The binder covers a surface formed by a glycine-rich loop, the helix that follows it, and a neighbouring helix bearing acidic side chains. This surface belongs to the proteolytic subunit of the bacterial ATP-dependent Clp protease.

Target sequence: MFSLESEDDTPPAATAEPRNSYLEEKAFKSRTLLIFGSITDSVAADVTRRLIALDADSGDKPIDILVSSPGGHLESGDAIHDVVRFISAPVHMIGTGWVGSAATHLFLAAPRERRVCLPNTRFLIHQPSGGAGGQATDIAIQAQEIIKARQRIAHEIARETGKPIDVVLADIERDRWLSATEAVEYGLVSRIIQRKTELRPE

The starting design is an 83-residue minibinder: GEEEEEEEKEKREEFALLELEAKTLLEYAEQAIERAARELKKVMNNGGDDEADLEEIVELLKAAREALIMAARVIRKMLRMRQ

Predicted complex (target, then binder):
Amino acid sequence: MFSLESEDDTPPAATAEPRNSYLEEKAFKSRTLLIFGSITDSVAADVTRRLIALDADSGDKPIDILVSSPGGHLESGDAIHDVVRFISAPVHMIGTGWVGSAATHLFLAAPRERRVCLPNTRFLIHQPSGGAGGQATDIAIQAQEIIKARQRIAHEIARETGKPIDVVLADIERDRWLSATEAVEYGLVSRIIQRKTELRPE
Amino acid sequence: GEEEEEEEKEKREEFALLELEAKTLLEYAEQAIERAARELKKVMNNGGDDEADLEEIVELLKAAREALIMAARVIRKMLRMRQ
């Protein structure tokens, strides 16, 4: 007896295609992304997918990212930061509401001339935090890893803002909140904009 | 002059990076000591007989010592830079 059933008759996991909405189509065509709320692994995956798709659509046209986030998982922020620099399309960062912690890190992936904010935006800069949890034998390793992360973030802020590293280290040791005006003075953004037409003036 | 100002800037920046390193190592040593103290208090409240818990306390204290030695090396470098 020859059986036509195969062990692959298990239906594939249902692909719950997200509803293709008018809003998603408009966001893609306008090349606009939102990074709102806490930075998580799922946010990093979703943003990365969207960046790759937009870059494949055009490596020359700008991508606009509105950022309103208190931060979150540092490695997820690293992933977004690196993908922004990995792709060919130029990325413009637009701060709104608040941009803090890991969100400031990914925000700095764009060069200063492509970083702007809306008038009521606040920025939080501070160094990465960590604890001496886990096994006792790992504590020295954990300290060395957090030192490396703190140095890397401080060097990035210094490089991308033009501030001396010693000034940055002092500023990020404790939470430092900056208004939109202070963010311009600090070099976190190039300017404050109020209307979309100001994003690329011509 | 300008050469002296540039050299002073470089030393100030290096000193700040070393300060970050030393403070972070001290932070972790403090946490290890605090954990050891909490675990010792638990052992004493439970009659003080658990050999595995006491060995963990010893390992936490060893980790704190290692971090302190590393911090001291960084601070010695900071001291030499002030010369």

All structures here are computed, and each change in binding reflects how a prediction model rates that mutant's interface, with nothing measured.

Residues numbered above 100 below belong to the target, and the rest to the binder. The binder's first helix supplies most of the interface, running from R12, paired with target D166, to R35 at the target loop. The second helix adds contacts from L60, A63, E66 and M70. Each mutant is made from the incumbent, the best design so far, and compared with it.

With Y28->R and A32->T in the first helix, the modelled interface deteriorates. Y28 lies across target G131, A132, I139, Q142, A143 and I146. Arginine hydrogen-bonds to Q142 and the G131 backbone but packs only against A143 and I146. T32 reaches I139, while Q31 and R35 lose their hydrogen bonds to A132. The new polar contacts seem a poor trade for a broad ring, though either swap could contribute.

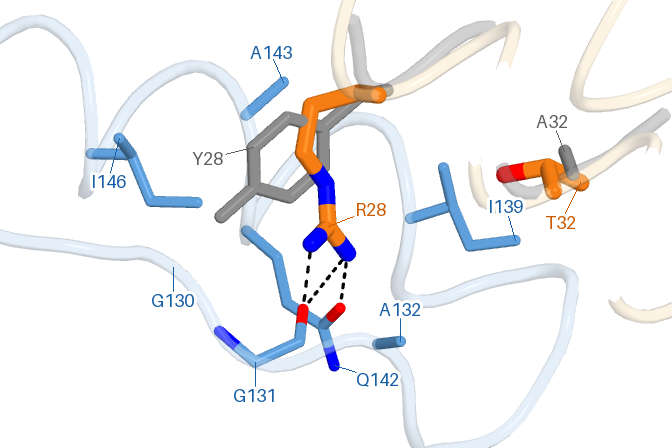
Y28->R and A32->T, with old side chains in gray, new ones in orange and target residues, including G131, I139 and Q142, in blue. In every panel, a dashed line is a polar contact in that particular model; a bond that most other predictions lack is treated as absent in the text.

Combining A16->Y, L25->A and Q31->A is predicted to diminish binding sharply. In the incumbent, these first-helix positions meet target D166, I147 and A132, respectively. The mutant cannot be placed reliably, so crowding by tyrosine and lost contact at the alanines are only possible explanations.

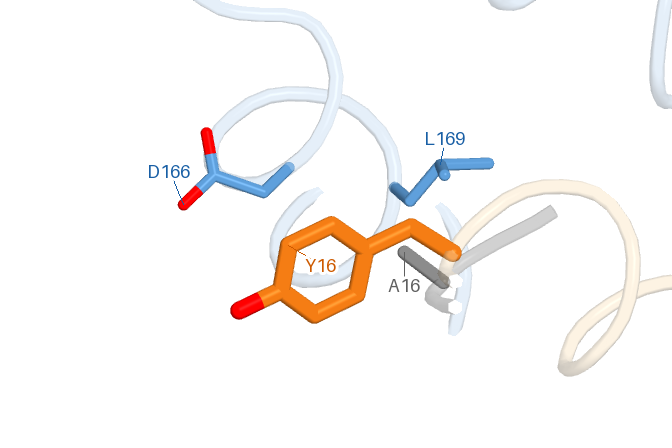
A16->Y beside target D166 and L169.

The swaps L20->N and R35->K are predicted to diminish binding. L20 rests against target R150, Q151 and L169; asparagine keeps the L169 packing and hydrogen-bonds to Q127 and Q151. Lysine holds the G134 backbone but lacks arginine's bond to A132. Less nonpolar surface at 20, a looser hold on the loop, or both may account for the loss.

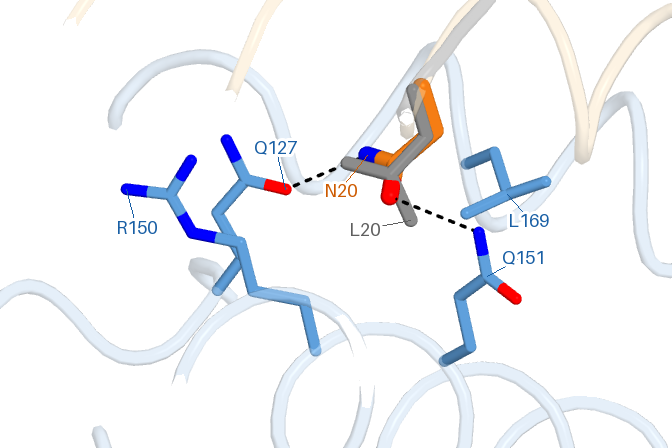
L20->N among target Q127, R150, Q151 and L169.

When the second helix takes A63->I and M70->Q, the modelled interface deteriorates badly. Isoleucine adds target A136 and T137 to alanine's contact with I139, but Y28 comes away from I139 and G131. Glutamine also gives up methionine's contact with Q144. A branched side chain at 63 may wedge the surfaces apart, although its effect is not isolated.

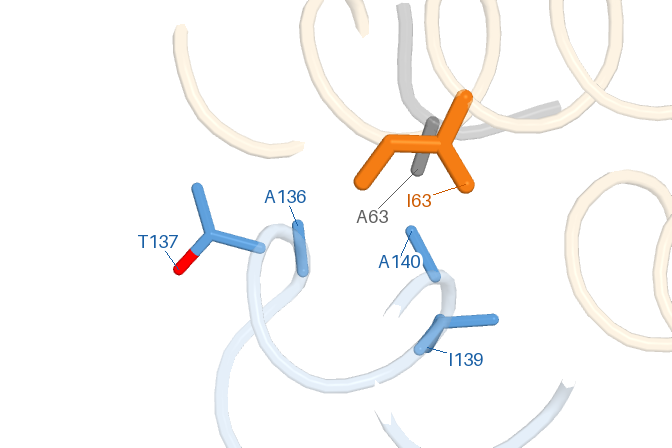
A63->I near target A136, T137, I139 and A140.

A mutant carrying E21->K, T24->F and R35->L is predicted to diminish binding greatly. Beforehand, E21 and T24 touch target I147, T24 hydrogen-bonds to R150, and R35 bonds to the loop backbone. No dependable arrangement emerges afterwards. Phenylalanine and leucine cannot supply those hydrogen bonds, but the added bulk at 24 or the charge reversal at 21 could also matter.

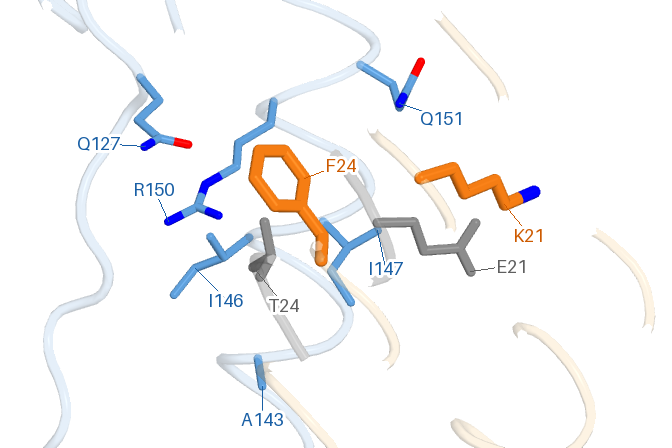
T24->F and E21->K around target I146, I147 and R150.

E13->A with E59->K leaves the modelled interface essentially unchanged. Alanine gives up most of the packing on target I165 and D166 but removes a negative charge near D166, effects that may cancel. Position 59, on the second helix, only grazes the target with either charge. Neither swap is kept.

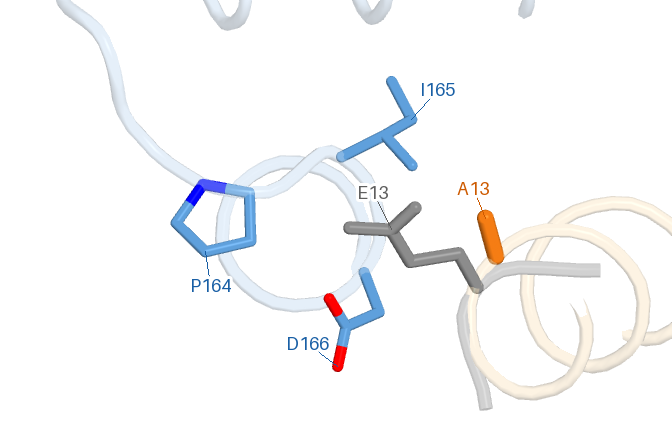
E13->A next to target P164, I165 and D166.

After E13->Y and Y28->Q, the modelled interface deteriorates markedly. Y13 extends that position's contacts to target P164. Q28 retains A143 and I146 but leaves G131, A132, I139 and Q142, and Q31 no longer rests on A132. The resemblance to the R28 mutant suggests that losing the aromatic ring is the main cost.

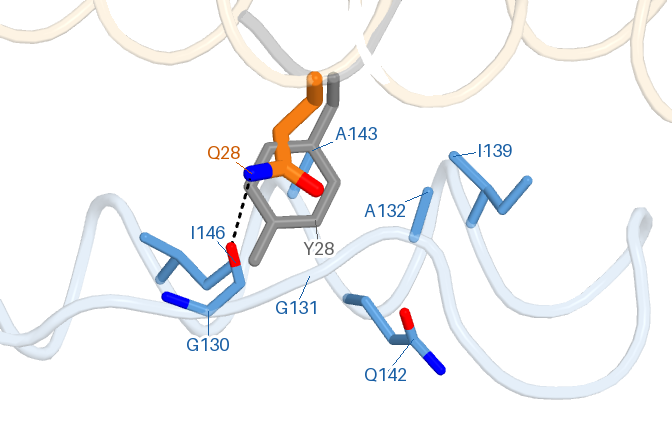
Y28->Q with target G131, A132, I139, A143 and I146.

Together, E21->L, Y28->F and M70->I are predicted to diminish binding severely. The original residues contact target I147, the junction of loop and helix, and Q144, respectively. All the replacements are hydrophobic, yet the mutant's placement is too uncertain for contacts to explain the result.

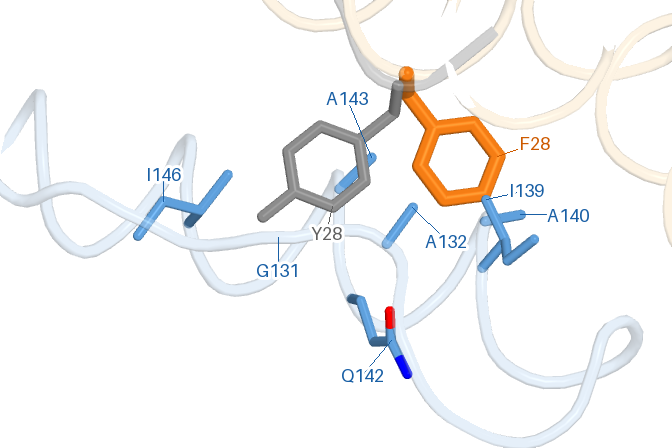
Y28->F, with the mutant laid onto the earlier design's pose, near target A132, I139, Q142 and I146.

Pairing Y28->F with R82->L makes little difference to predicted binding, and the incumbent stays. Phenylalanine keeps all of tyrosine's packing and adds target G130, while position 82 has no lasting target contact. The hydroxyl therefore looks dispensable, which points to E21->L, M70->I or the combination as the previous mutant's problem.

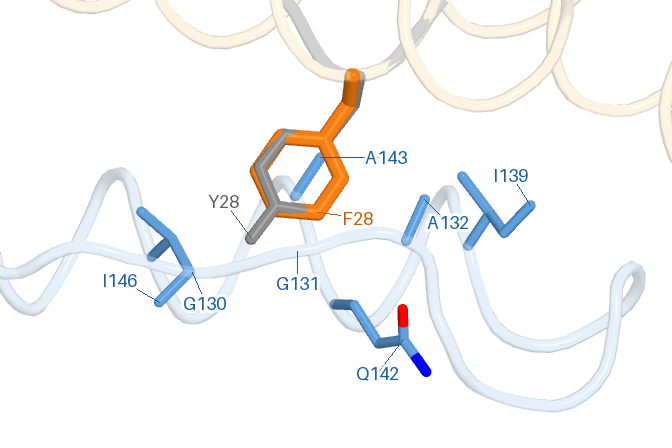
Y28->F among target G130, G131, A132, I139 and I146.

With E13->I, Q31->N and E66->I, the modelled interface deteriorates steeply. The shorter N31 bonds to the backbone of target G130 in place of A132 and loses the packing there. I13 keeps only I165, and position 66 moves from A140 to I139. R12 and A16 also stop packing against D166, so the binder may have shifted as a whole, with no single swap clearly responsible.

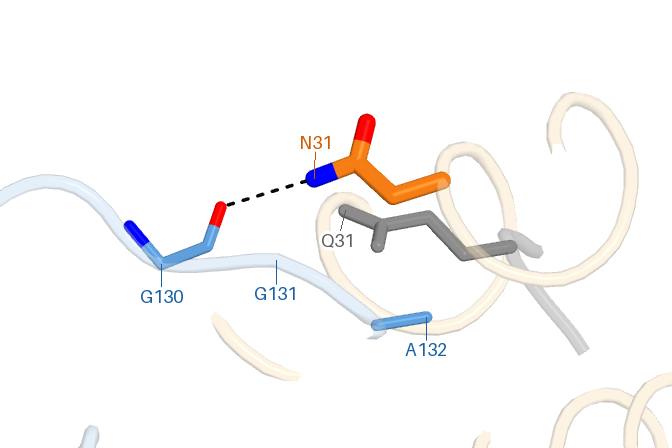
Q31->N beside target G130, G131 and A132.

The set L25->Y, Y28->F and N45->D is predicted to boost binding. Where leucine touches only target I147, Y25 spreads over A143, Q144 and I147. F28 preserves the ring's contacts and R35 settles against A132 and G133, although M70 leaves Q144. Since D45 has no stable target contact and F28 appears neutral earlier, the wider coverage by Y25 is the likeliest cause. All three swaps enter the new incumbent.

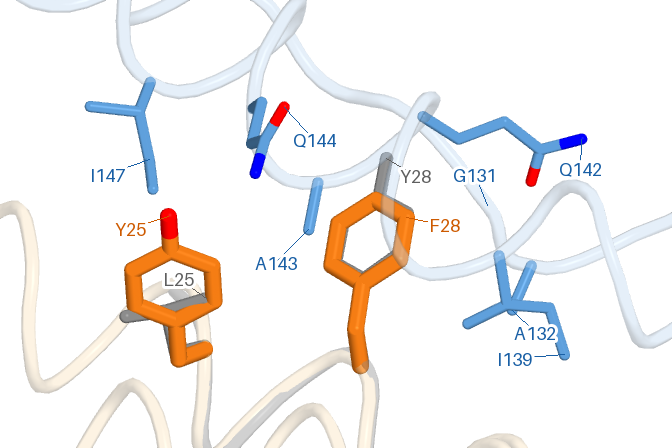
Y28->F and L25->Y along target I139, A143, Q144 and I147.

On adding Q31->M and A63->V, the modelled interface deteriorates. Methionine stays against target A132 but lacks glutamine's backbone hydrogen bond and G131 contact. Valine adds A136 to the I139 contact, while Y25 loses Q144 and F28 loses G131. As with isoleucine, a branched residue at 63 accompanies poorer aromatic packing, which suggests crowding without proving it.

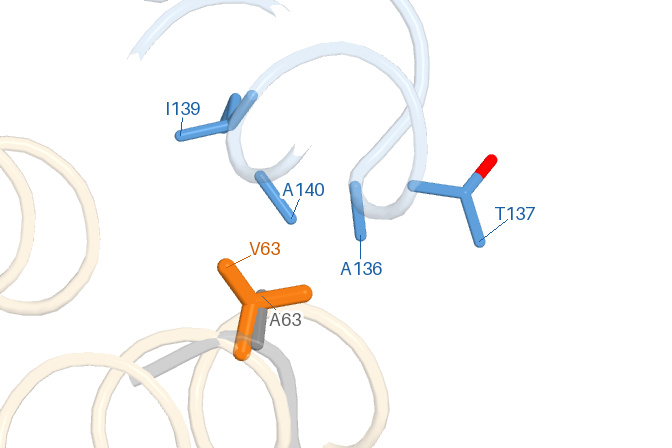
A63->V facing target A136, T137, I139 and A140.

Under D53->L, E66->K and R82->L, all in the second helix, predicted binding holds about level. Positions 53 and 82 make no persistent target contact, and 66 merely brushes target A140 before and after, so its charge seems unimportant. The incumbent is retained.

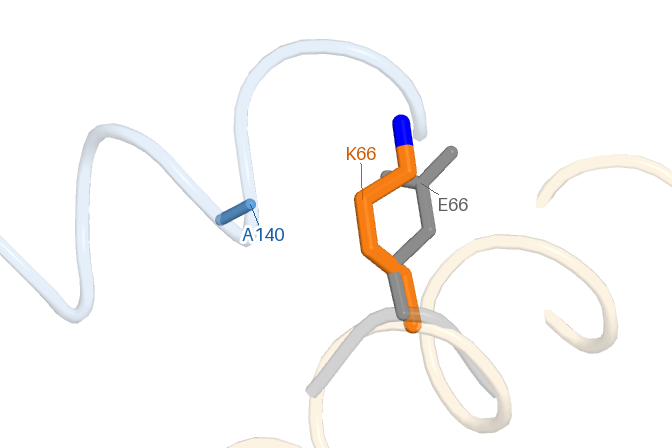
E66->K near target A140.

With L20->M and Q31->M, the modelled interface improves, and both swaps are carried forward. M20 has the same target partners as leucine: R150, Q151 and L169. M31 lies against G131 and A132 without glutamine's hydrogen bond, while F28 and R35 shed some loop packing. These contacts do not explain the gain, though flexible methionine may fit more closely at either site. The result also strengthens the suspicion that A63->V hurts the earlier mutant containing M31.

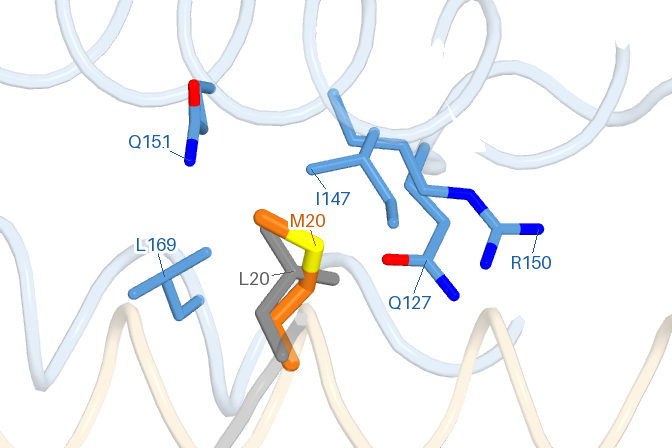
L20->M among target I147, R150, Q151 and L169.

Introducing K9->R and A67->L is predicted to boost binding, making this mutant the incumbent. Position 9 has no consistent target contact in either form. On the second helix, L67 reaches target A140, which alanine does not. Added nonpolar packing is the probable reason, although the swaps are not tested separately.

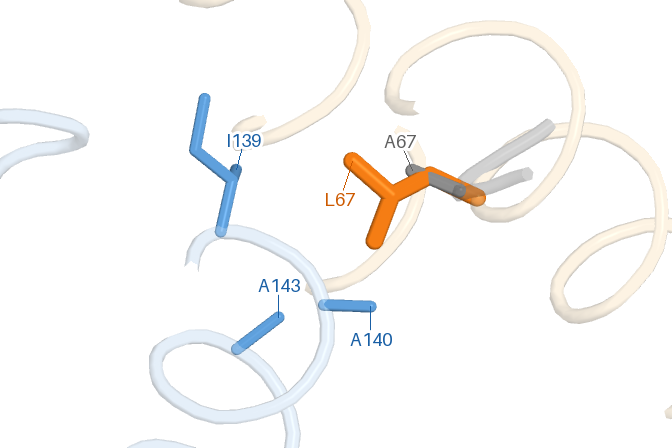
A67->L opposite target I139, A140 and A143.

The best design overall carries K9->R, L20->M, L25->Y, Y28->F, Q31->M, N45->D and A67->L. Its interface is modelled with confidence and is predicted to be far better than that of the start.

Final sequence: GEEEEEEEREKREEFALLEMEAKTYLEFAEMAIERAARELKKVMDNGGDDEADLEEIVELLKAARELLIMAARVIRKMLRMRQ

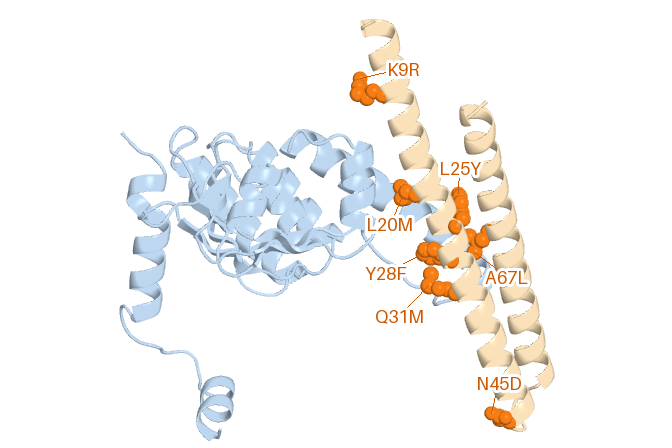
The final complex, with the target in pale blue, the binder in pale orange and side chains that differ from the start as orange spheres.

The predictions favor a binder that lays broad side chains along the target helix from I139 to Q151. That means an aromatic ring at binder position 28 against Q142, A143 and I146, tyrosine at 25 over A143, Q144 and I147, and leucine at 67 on A140. Methionines at 20 and 31, favored as a pair, flank this core. The best design also keeps its polar anchors: R12 to target D166, K23 to E173, T24 and E27 to R150, and R35 to the backbone of A132 and G134. None of these is tested alone.

Position 63 appears best left as a small alanine, whereas 53, 59 and 82 tolerate the swaps tried. The predictions lean against nonaromatic polar residues at 28, branched residues at 63, asparagine at 20 or 31, large rings at 16 or 24, and replacing R35, with the caution that each of these appears only alongside other swaps.